# An antibody against a Sporolactobacillus DUF2922 protein

The target is a DUF2922 domain-containing protein from Sporolactobacillus, and the sequence used may represent just one domain. The site spans exposed strands, a neighboring helical face and the loops around them.

Target sequence: MKRLNLVFLNQQGKSVTLTLNDPVEPADPAAIKAAMAEIVTQNVFISTGGELTQAKSARISENITTPISIA

Starting antibody Fv: VH: QVQLVESGGGLVKPGGSLRLSCAASGFKLSFLEMNWVRQAPGKGLEWVGRIYFFSPGDTTDHAAPVKGRFAISRDDSENTLYLQMNSLKTEDTAVYYCTTTWFIKTDDHVYSKEVWGQGTMVTVSS VL: DIQMTQSPSSLSASVGDRVTITCRAGQSIDDNLNWYQQKPGKAPKLLIYASSTLQSGVPSRFSGSGSGTDFTLTISSLQREDFATYYCQQYYSRLSFGGGTKVEIK

Here is the predicted structure of the unmutated complex.
């Protein structure tokens, strides 16, 4: 399963990550950058360290689990 | 402050059509994944479908029982999500909710923000 | 679609009892599991997300555990306001819900 991770900084300089499961691929960097800027502008997310102040990075991550039978 | 309000439910005959609306206030729909969830009277919750953000056009996904009959769309200028329901069956009788959930991680905490509407009732009956 | 099997379908308990509800996923979903409370005529309310993280404003008597395929919601000391139906819901791939557990107070 793939996740889109949007990483922001808050007013205390701490990282805040928003995660979306099953992102549409391929990623559109311009669309993601625009969405992250809008998230900062709308300021609807509240963190313990204050408002989100800037976009930091975005990445897609994937965990792969392969079972090994021991029966 | 953030709110979702569903409307457009009612009584409809089998084979008929109905369009539900979900009006958002306090946030913009165009930057979120939005979901429709339904609940038949006295039954459990059932996922209906979703629309994604971050894609050109409206990328949507639907549960098998409604695929090909229901369509999800949005109007970003009206900040409104729609569920077009066609070829309705008695099995589609339910309260329909729109909903979204964000998951937020910080260095210190993980928390979420969730919004559900109040629901709108759809009755499919002869 | 990821099938979610929730048990029991209903239970009766007294105020002060410890209540345990289980949910099993048809495949590994890591920790991508929510627990909801729903009272009659109301929309579901999120209690627990990421399997074990308590939603803001939810009393600490609620707790969740599990990862992979097996998950548990625990109410350590049942209160009168906890009469409701509870649902697990995965968000690993799309969404799907367990069948629900109706908690009735004796």
């Amino acid at each position: 399963m793939k996740r889109l991770n949007l990483v922001f900084l808050n007013q205390q300089g701490k990282s805040v990550t928003l995660t979306l499961n099953d992102p549409v691929e391929p990623a559109d960097p311009a669309a993601i950058k625009a969405a992250m800027a809008e998230i900062v502008t709308q300021n609807v997310f509240i963190s313990t360290g204050g408002e989100l102040t800037q976009a930091k990075s975005a990445r897609i991550s994937e965990n792969i689990t392969t079972p090994i039978s021991i029966a | 402050q953030v709110q979702l309000v569903e409307s457009g439910g009612g009584l409809v005959k089998p084979g008929g059509s109905l369009r539900l609306s979900c009006a958002a206030s306090g946030f913009k729909l165009s930057f979120l994944e939005m979901n429709w969830v339904r609940q038949a009277p006295g039954k459990g919750l059932e996922w209906v479908g979703r629309i994604y953000f971050f894609s050109p056009g409206d990328t949507t996904d639907h549960a098998a029982p409604v695929k090909g009959r229901f369509a999800i769309s949005r109007d970003d200028s009206e900040n409104t999500l729609y569920l077009q329901m066609n070829s309705l069956k008695t099995e589609d009788t339910a309260v329909y909710y729109c909903t979204t959930t964000w998951f937020i991680k910080t260095d210190d905490h993980v928390y979420s923000k969730e919004v559900w509407g109040q629901g709108t009732m759809v009755t499919v009956s002869s | 679609d990821i099938q979610m099997t929730q048990s029991p379908s209903s239970l009766s308990a007294s105020v002060g009892d410890r209540v345990t509800i289980t949910c099993r996923a048809g495949q590994s979903i890591d920790d991508n599991l929510n627990w909801y409370q729903q009272k009659p005529g109301k929309a579901p309310k999120l209690l627990i997300y990421a399997s074990s993280t308590l939603q803001s404003g939810v009393p600490s008597r609620f707790s969740g555990s599990g990862s992979g395929t097996d998950f548990t919601l625990t109410i350590s000391s049942l209160q009168r306001e906890d009469f409701a139906t509870y649902y697990c819901q995965q968000y690993y791939s799309r969404l799907s819900f367990g069948g629900g557990t109706k908690v009735e107070i004796k």

Residues labeled heavy or light are the antibody's, numbered sequentially along each chain; all others are the target's. Structures and binding changes alike are computed predictions, not measurements. Each mutant is built from and compared with the reference, the best design up to that point.

## The helix and the loop at Asp22

The first mutant pairs heavy F31L with light N32D. Heavy Phe31 lies against Ala35 and Glu38, while light Asn32 hydrogen-bonds to Asn21. The pair is predicted to boost binding and becomes the reference. Both residues keep their partners, and light Asp32 adds a salt bridge to Arg3, a plausible source of the gain. Heavy Lys28 loses a backbone hydrogen bond with Gln42.

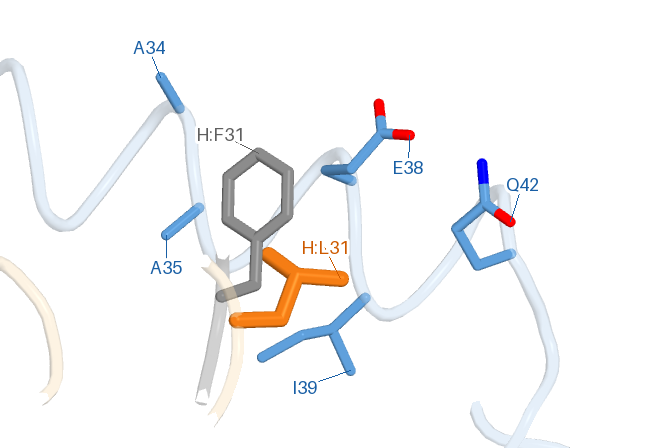
Heavy F31L beside Ala35, Glu38 and Ile39, with the old side chain gray, the new one orange and target residues blue. Each close-up shows one of several predicted models, with close polar atoms joined by dashes; a bond that most other predictions lack is treated as absent in the text.

Heavy Y52W and T106R replace a tyrosine resting on Asp22 and Val24 and a threonine touching Val16. This mutant is a poorer predicted binder. The tryptophan keeps only Val24 and the arginine finds no steady partner, so either may be too bulky.

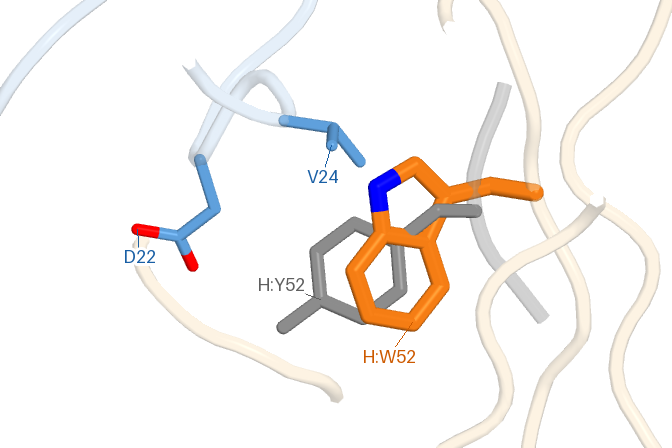
Heavy Y52W near Asp22 and Val24.

## Heavy CDR3 and the light-chain edge

Heavy T106G, D107F and Y111F arrive with light Y91F. The old residues meet, respectively, Val16, the edge of Ser15, Ile46 and Ser47, and Asn21. Together the replacements are predicted to be neutral. Heavy positions 106 and 107 lose contact and heavy Phe111 keeps only Ile46. Light Phe91 still hydrogen-bonds to Asn21, presumably because a backbone bond needs no tyrosine hydroxyl.

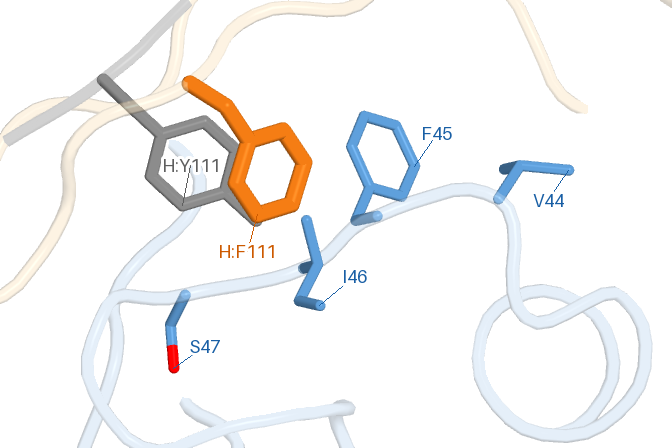
Heavy Y111F near Phe45, Ile46 and Ser47.

Heavy D107N alters the residue grazing Ser15, and light D30E lengthens a salt-bridge partner of Arg3. Predicted binding stays about the same. The asparagine has no steady contact and the glutamate preserves the bridge, suggesting either acid can serve there.

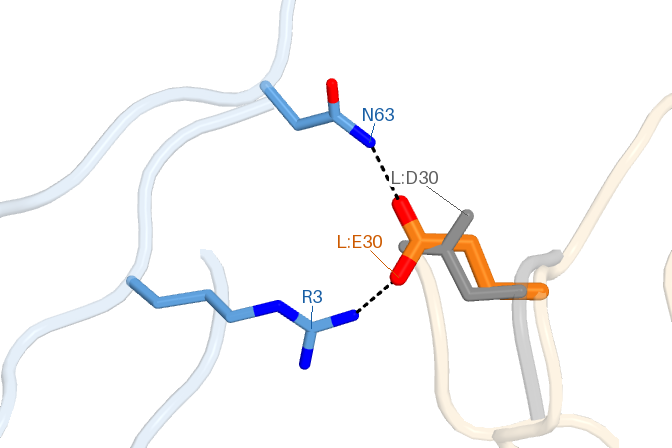
Light D30E beside Arg3 and Asn63.

Next come heavy H109K and light Y92A. The histidine leans on Thr48; the tyrosine covers Met1 and Arg3 and makes a backbone hydrogen bond with Asn21. The mutant scores level with the reference. The lysine loses contact and the alanine retains only Met1, so neither ring appears essential.

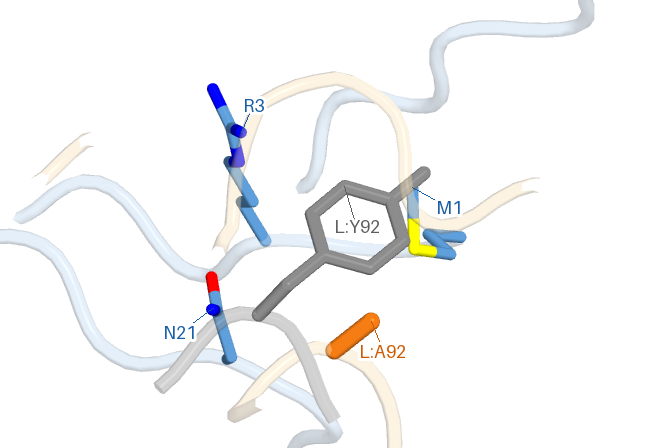
Light Y92A near Met1, Arg3 and Asn21.

## Heavy CDR2 and the strand

Heavy Y52N removes the ring against Asp22 and Val24, while heavy K105L changes a residue brushing Val16 and Thr17. The combination is predicted to weaken binding sharply. No reliable bound structure emerges, so contacts cannot say which replacement is responsible.

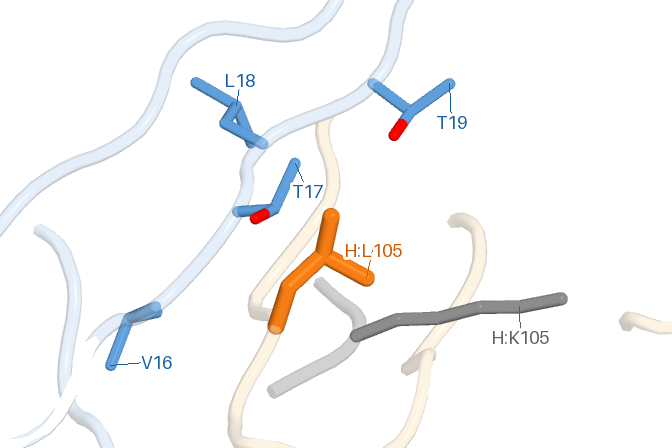
Heavy K105L along Val16, Thr17, Leu18 and Thr19.

Heavy Y52H revisits that tyrosine, accompanied by heavy F54I, where phenylalanine contacts Leu4, Leu6, Ala31, Ile32 and Ala35. This better predicted binder takes over as the reference. The histidine keeps Val24 and hydrogen-bonds to the Asp22 backbone. The isoleucine holds the helix residues, while heavy Phe53 picks up Leu4 and Ala35. A compact polar ring and a smaller hydrophobe may simply fit more comfortably.

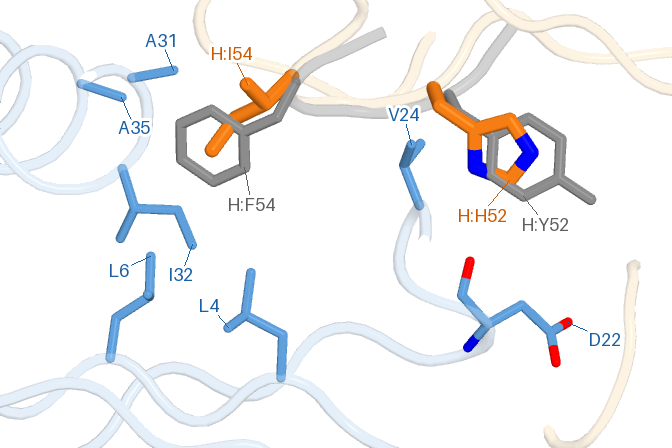
Heavy F54I and Y52H among Leu4, Leu6, Asp22, Val24, Ala31, Ile32 and Ala35.

Heavy L31Y, R50N, I104H and K105Q are tried together. The leucine contacts Ala35 and Glu38, the arginine forms a salt bridge with Asp22, the isoleucine meets Leu18 and Phe45, and the lysine skims Thr17 and Thr19. The set is predicted to be strongly deleterious, and the complex cannot be modeled with confidence. Removing a positive charge while making greasy contacts more polar could explain this, though no single cause is isolated.

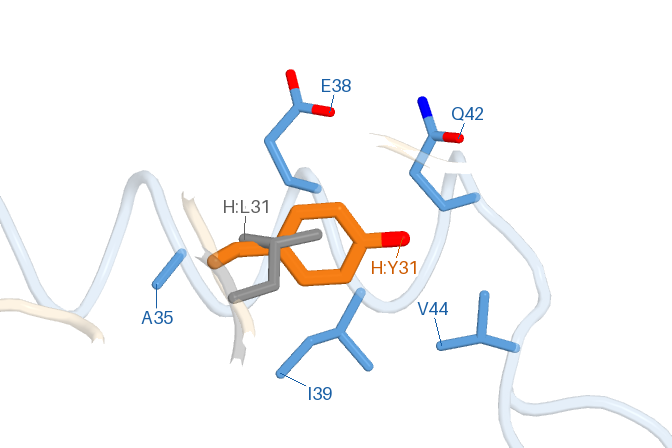
Heavy L31Y near Ala35, Glu38 and Ile39.

## Around Phe45 and Asp22

Heavy W102L shrinks a side chain lying on Phe45, and light S93R enlarges one that just reaches Asp22. The mutant scores below the reference. The leucine still meets Phe45 and the arginine gains a salt bridge to Asp22, but heavy Leu31 slips off Ala35 and heavy Phe53 off Leu4. The tryptophan's broad ring may help seat the heavy chain.

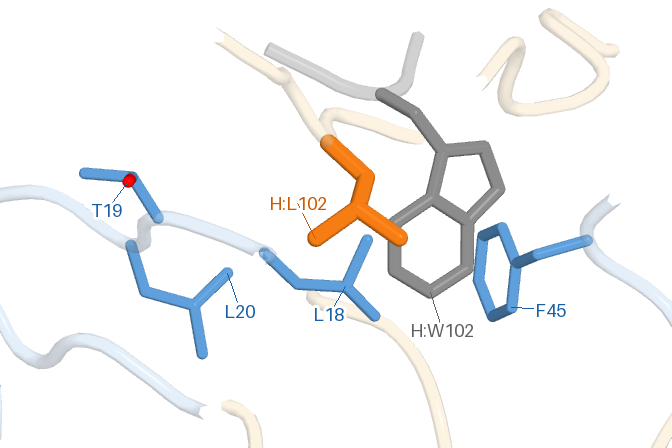
Heavy W102L beside Leu18 and Phe45.

Heavy R50K changes the salt-bridge partner of Asp22, and light Y91R the residue with a backbone bond to Asn21. Predicted binding is essentially unchanged. That backbone bond survives, but the lysine only grazes Asp22, hinting that nearby positive charge may suffice without a close bridge.

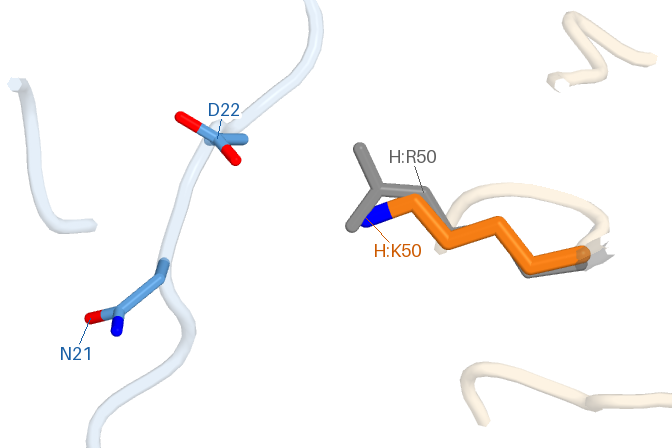
Heavy R50K near Asn21 and Asp22.

## The strand edge and its flanks

Heavy F53P replaces a ring touching Leu4, Leu6, Leu20 and Ala35. With it come heavy F103I and K105T, at residues only loosely touching the Thr17–Thr19 stretch. The trio is predicted to strengthen binding and becomes the reference. The proline keeps only Leu20, but heavy Ile103 and Thr105 make backbone-to-backbone hydrogen bonds with Thr19 and Thr17. Beta-branched residues favor extended conformations, which probably helps CDR3 pair with the target strand.

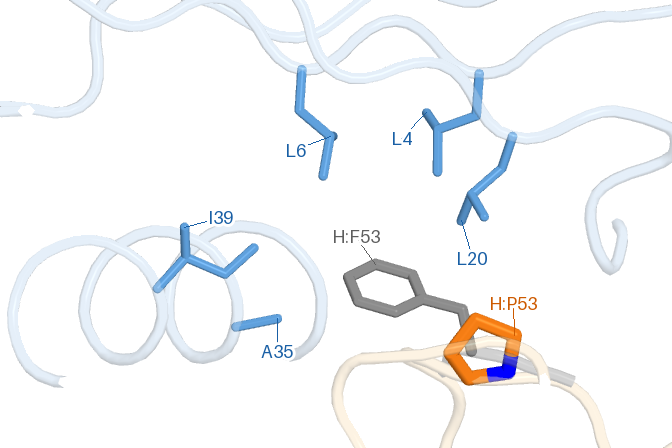
Heavy F53P among Leu4, Leu6, Leu20 and Ala35.

Heavy K113R affects a contact with Phe45, and light D30P a salt bridge with Arg3. These replacements are predicted to diminish binding. The arginine loses Phe45, the proline merely brushes Asn63 and Thr65, and light Asp32 and Tyr91 lose their bonds to Asn21. Swapping an acid for a rigid, uncharged residue may unsettle this whole edge.

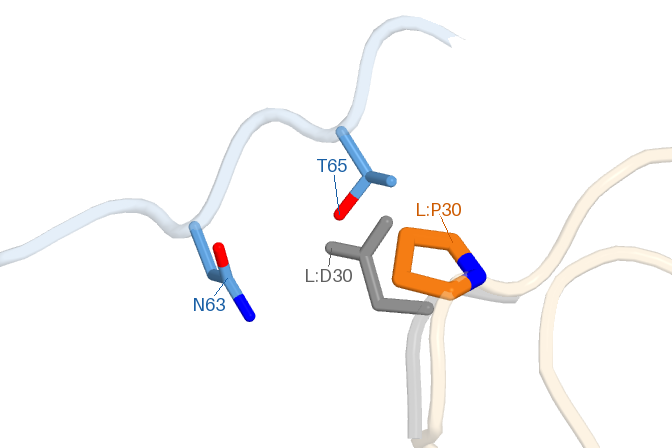
Light D30P near Asn63 and Thr65, with the old binder laid onto the new pose.

## Heavy CDR1 and the helix

The next mutant carries heavy L31A, L32F and T106A. Heavy Leu31 spans Ala35, Glu38 and Ile39, heavy Leu32 grazes Phe45, and heavy Thr106 touches Val16. It is a poorer predicted binder. The phenylalanine reaches Leu18, Ile39 and Phe45, and heavy Ala106 keeps Val16. However, heavy Ala31 retains only Ile39 and heavy Lys28 loses its salt bridge to Glu38, so a looser hold on the helix may outweigh the new packing.

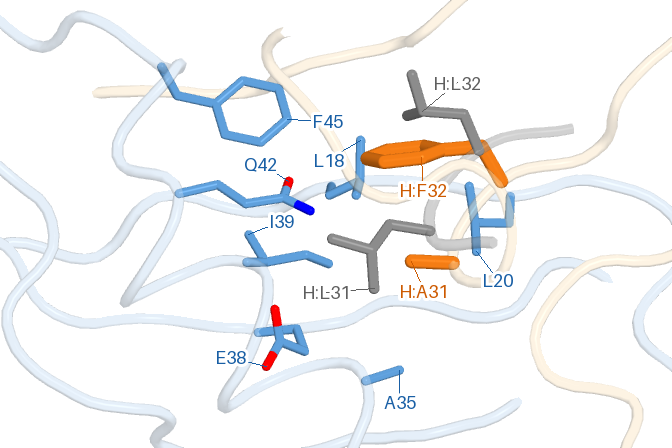
Heavy L31A and L32F near Leu18, Ala35, Glu38, Ile39 and Phe45.

Heavy G26F, F27L and T105S are combined with light S93R. The glycine skirts Gln42 and Val44, the phenylalanine contacts Val44, the threonine pairs with the Thr17 backbone, and the serine brushes Asp22. The predicted effect is neutral. Heavy Phe26 stays peripheral, while heavy Leu27 adds Phe45 and light Arg93 bridges to Asp22, with no net benefit. Heavy Ser105 preserves the strand pairing, so branching there seems optional.

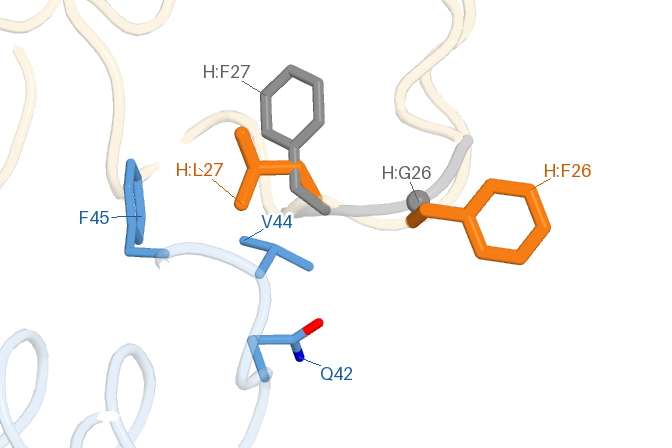
Heavy F27L and G26F near Gln42, Val44 and Phe45.

## The loop at Thr48

Heavy T101Y changes a residue with no steady target contact, and heavy T106D the one touching Val16. The mutant scores above the reference and replaces it. The tyrosine only brushes Asn21, whereas the aspartate hydrogen-bonds to Thr48, including its backbone. A short hydrogen-bond acceptor likely suits this loop, offering something the arginine, glycine and alanine tried earlier could not.

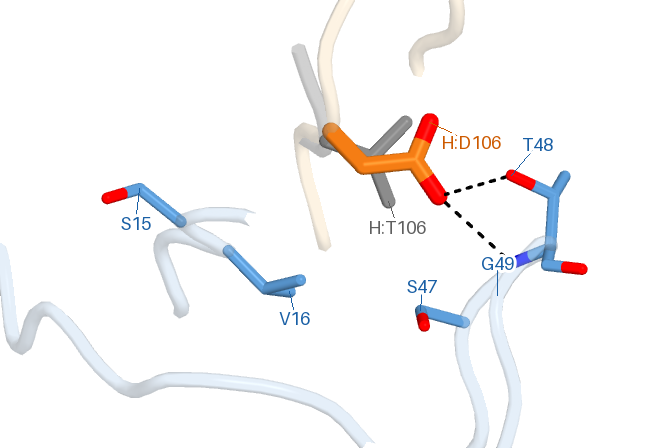
Heavy T106D near Val16, Ser47 and Thr48.

## The charged rim

Heavy R50Y alters the salt-bridge partner of Asp22, while light D32E extends the residue linking Arg3 and Asn21. The pair is predicted to diminish binding greatly. The tyrosine touches Asp22 without balancing its charge, and heavy Glu33 now sits close to that acid, suggesting repulsion. Light Glu32 keeps Arg3 but loses Asn21, and light Asp30 loses its own bridge to Arg3. Either replacement could contribute.

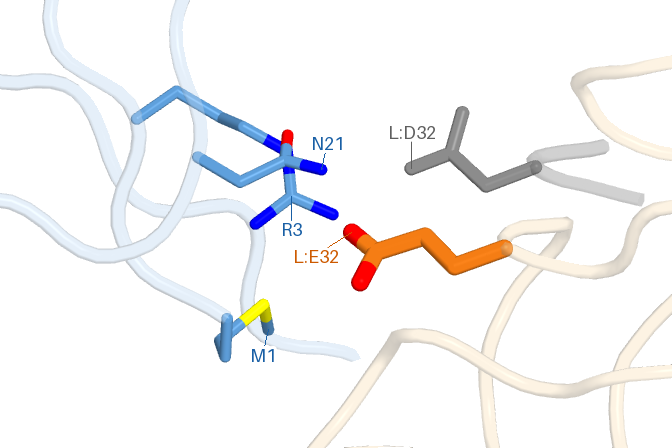
Light D32E beside Met1, Arg3 and Asn21.

Heavy S55D and D108G come with light D31S and Y92A. The serine skims Val24, neither aspartate has a steady contact, and the tyrosine rests on Met1. The set is predicted to be beneficial and becomes the reference. Heavy Asp55 settles against Val24, light Ala92 keeps Met1, and heavy Ile104 gains Leu18. The glycine and new serine make no steady contact, and these modest shifts do not clearly explain the gain.

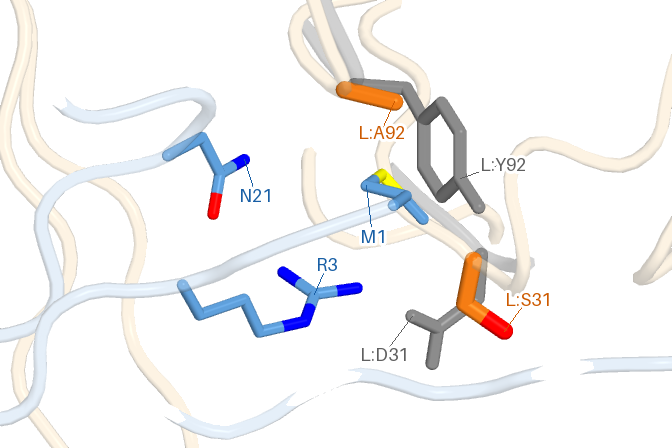
Light Y92A and D31S near Met1, Arg3 and Asn21.

## The interface as a whole

That mutant is the best overall, a far better predicted binder than the starting antibody, with a confidently modeled interface. It carries heavy F31L, Y52H, F53P, F54I, S55D, T101Y, F103I, K105T, T106D and D108G, plus light D31S, N32D and Y92A.

Final antibody: VH: QVQLVESGGGLVKPGGSLRLSCAASGFKLSLLEMNWVRQAPGKGLEWVGRIHPIDPGDTTDHAAPVKGRFAISRDDSENTLYLQMNSLKTEDTAVYYCTTYWIITDDGHVYSKEVWGQGTMVTVSS VL: DIQMTQSPSSLSASVGDRVTITCRAGQSIDSDLNWYQQKPGKAPKLLIYASSTLQSGVPSRFSGSGSGTDFTLTISSLQREDFATYYCQQYASRLSFGGGTKVEIK

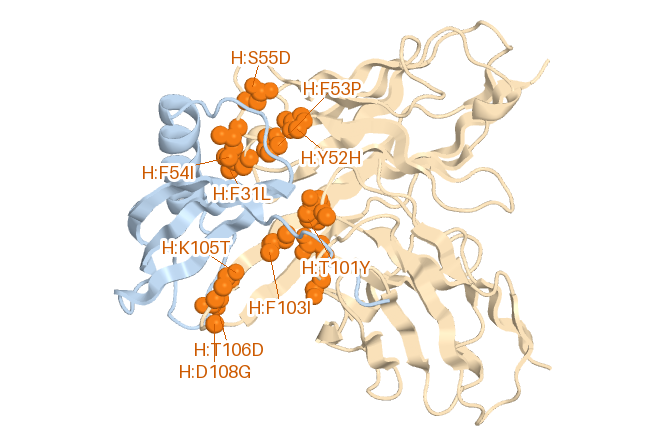
The final complex, with the target pale blue, the antibody pale orange and side chains that differ from the start as orange spheres.

Because replacements always came in groups, individual preferences remain inferences. The predictions favor a heavy CDR3 that pairs with the Thr17–Thr19 backbone through heavy Ile103 and a small hydroxyl-bearing residue at heavy 105. Hydrophobic heavy Trp102 and Ile104 cover Leu18 and Phase-adjacent Phe45, and heavy Asp106 hydrogen-bonds to Thr48. The helix suits medium aliphatic side chains at heavy 31 and 54, with heavy Lys28 facing Glu38. Near Asp22 and Val24, the favored arrangement is histidine at heavy 52 and a positive charge at heavy 50. Arg3 calls for an acid at light 30 and aspartate at light 32, which also reaches Asn21.

The predictions argue against removing those charges, shrinking heavy Trp102, reducing heavy Leu31 to alanine, or putting very large side chains at heavy 52 or 106.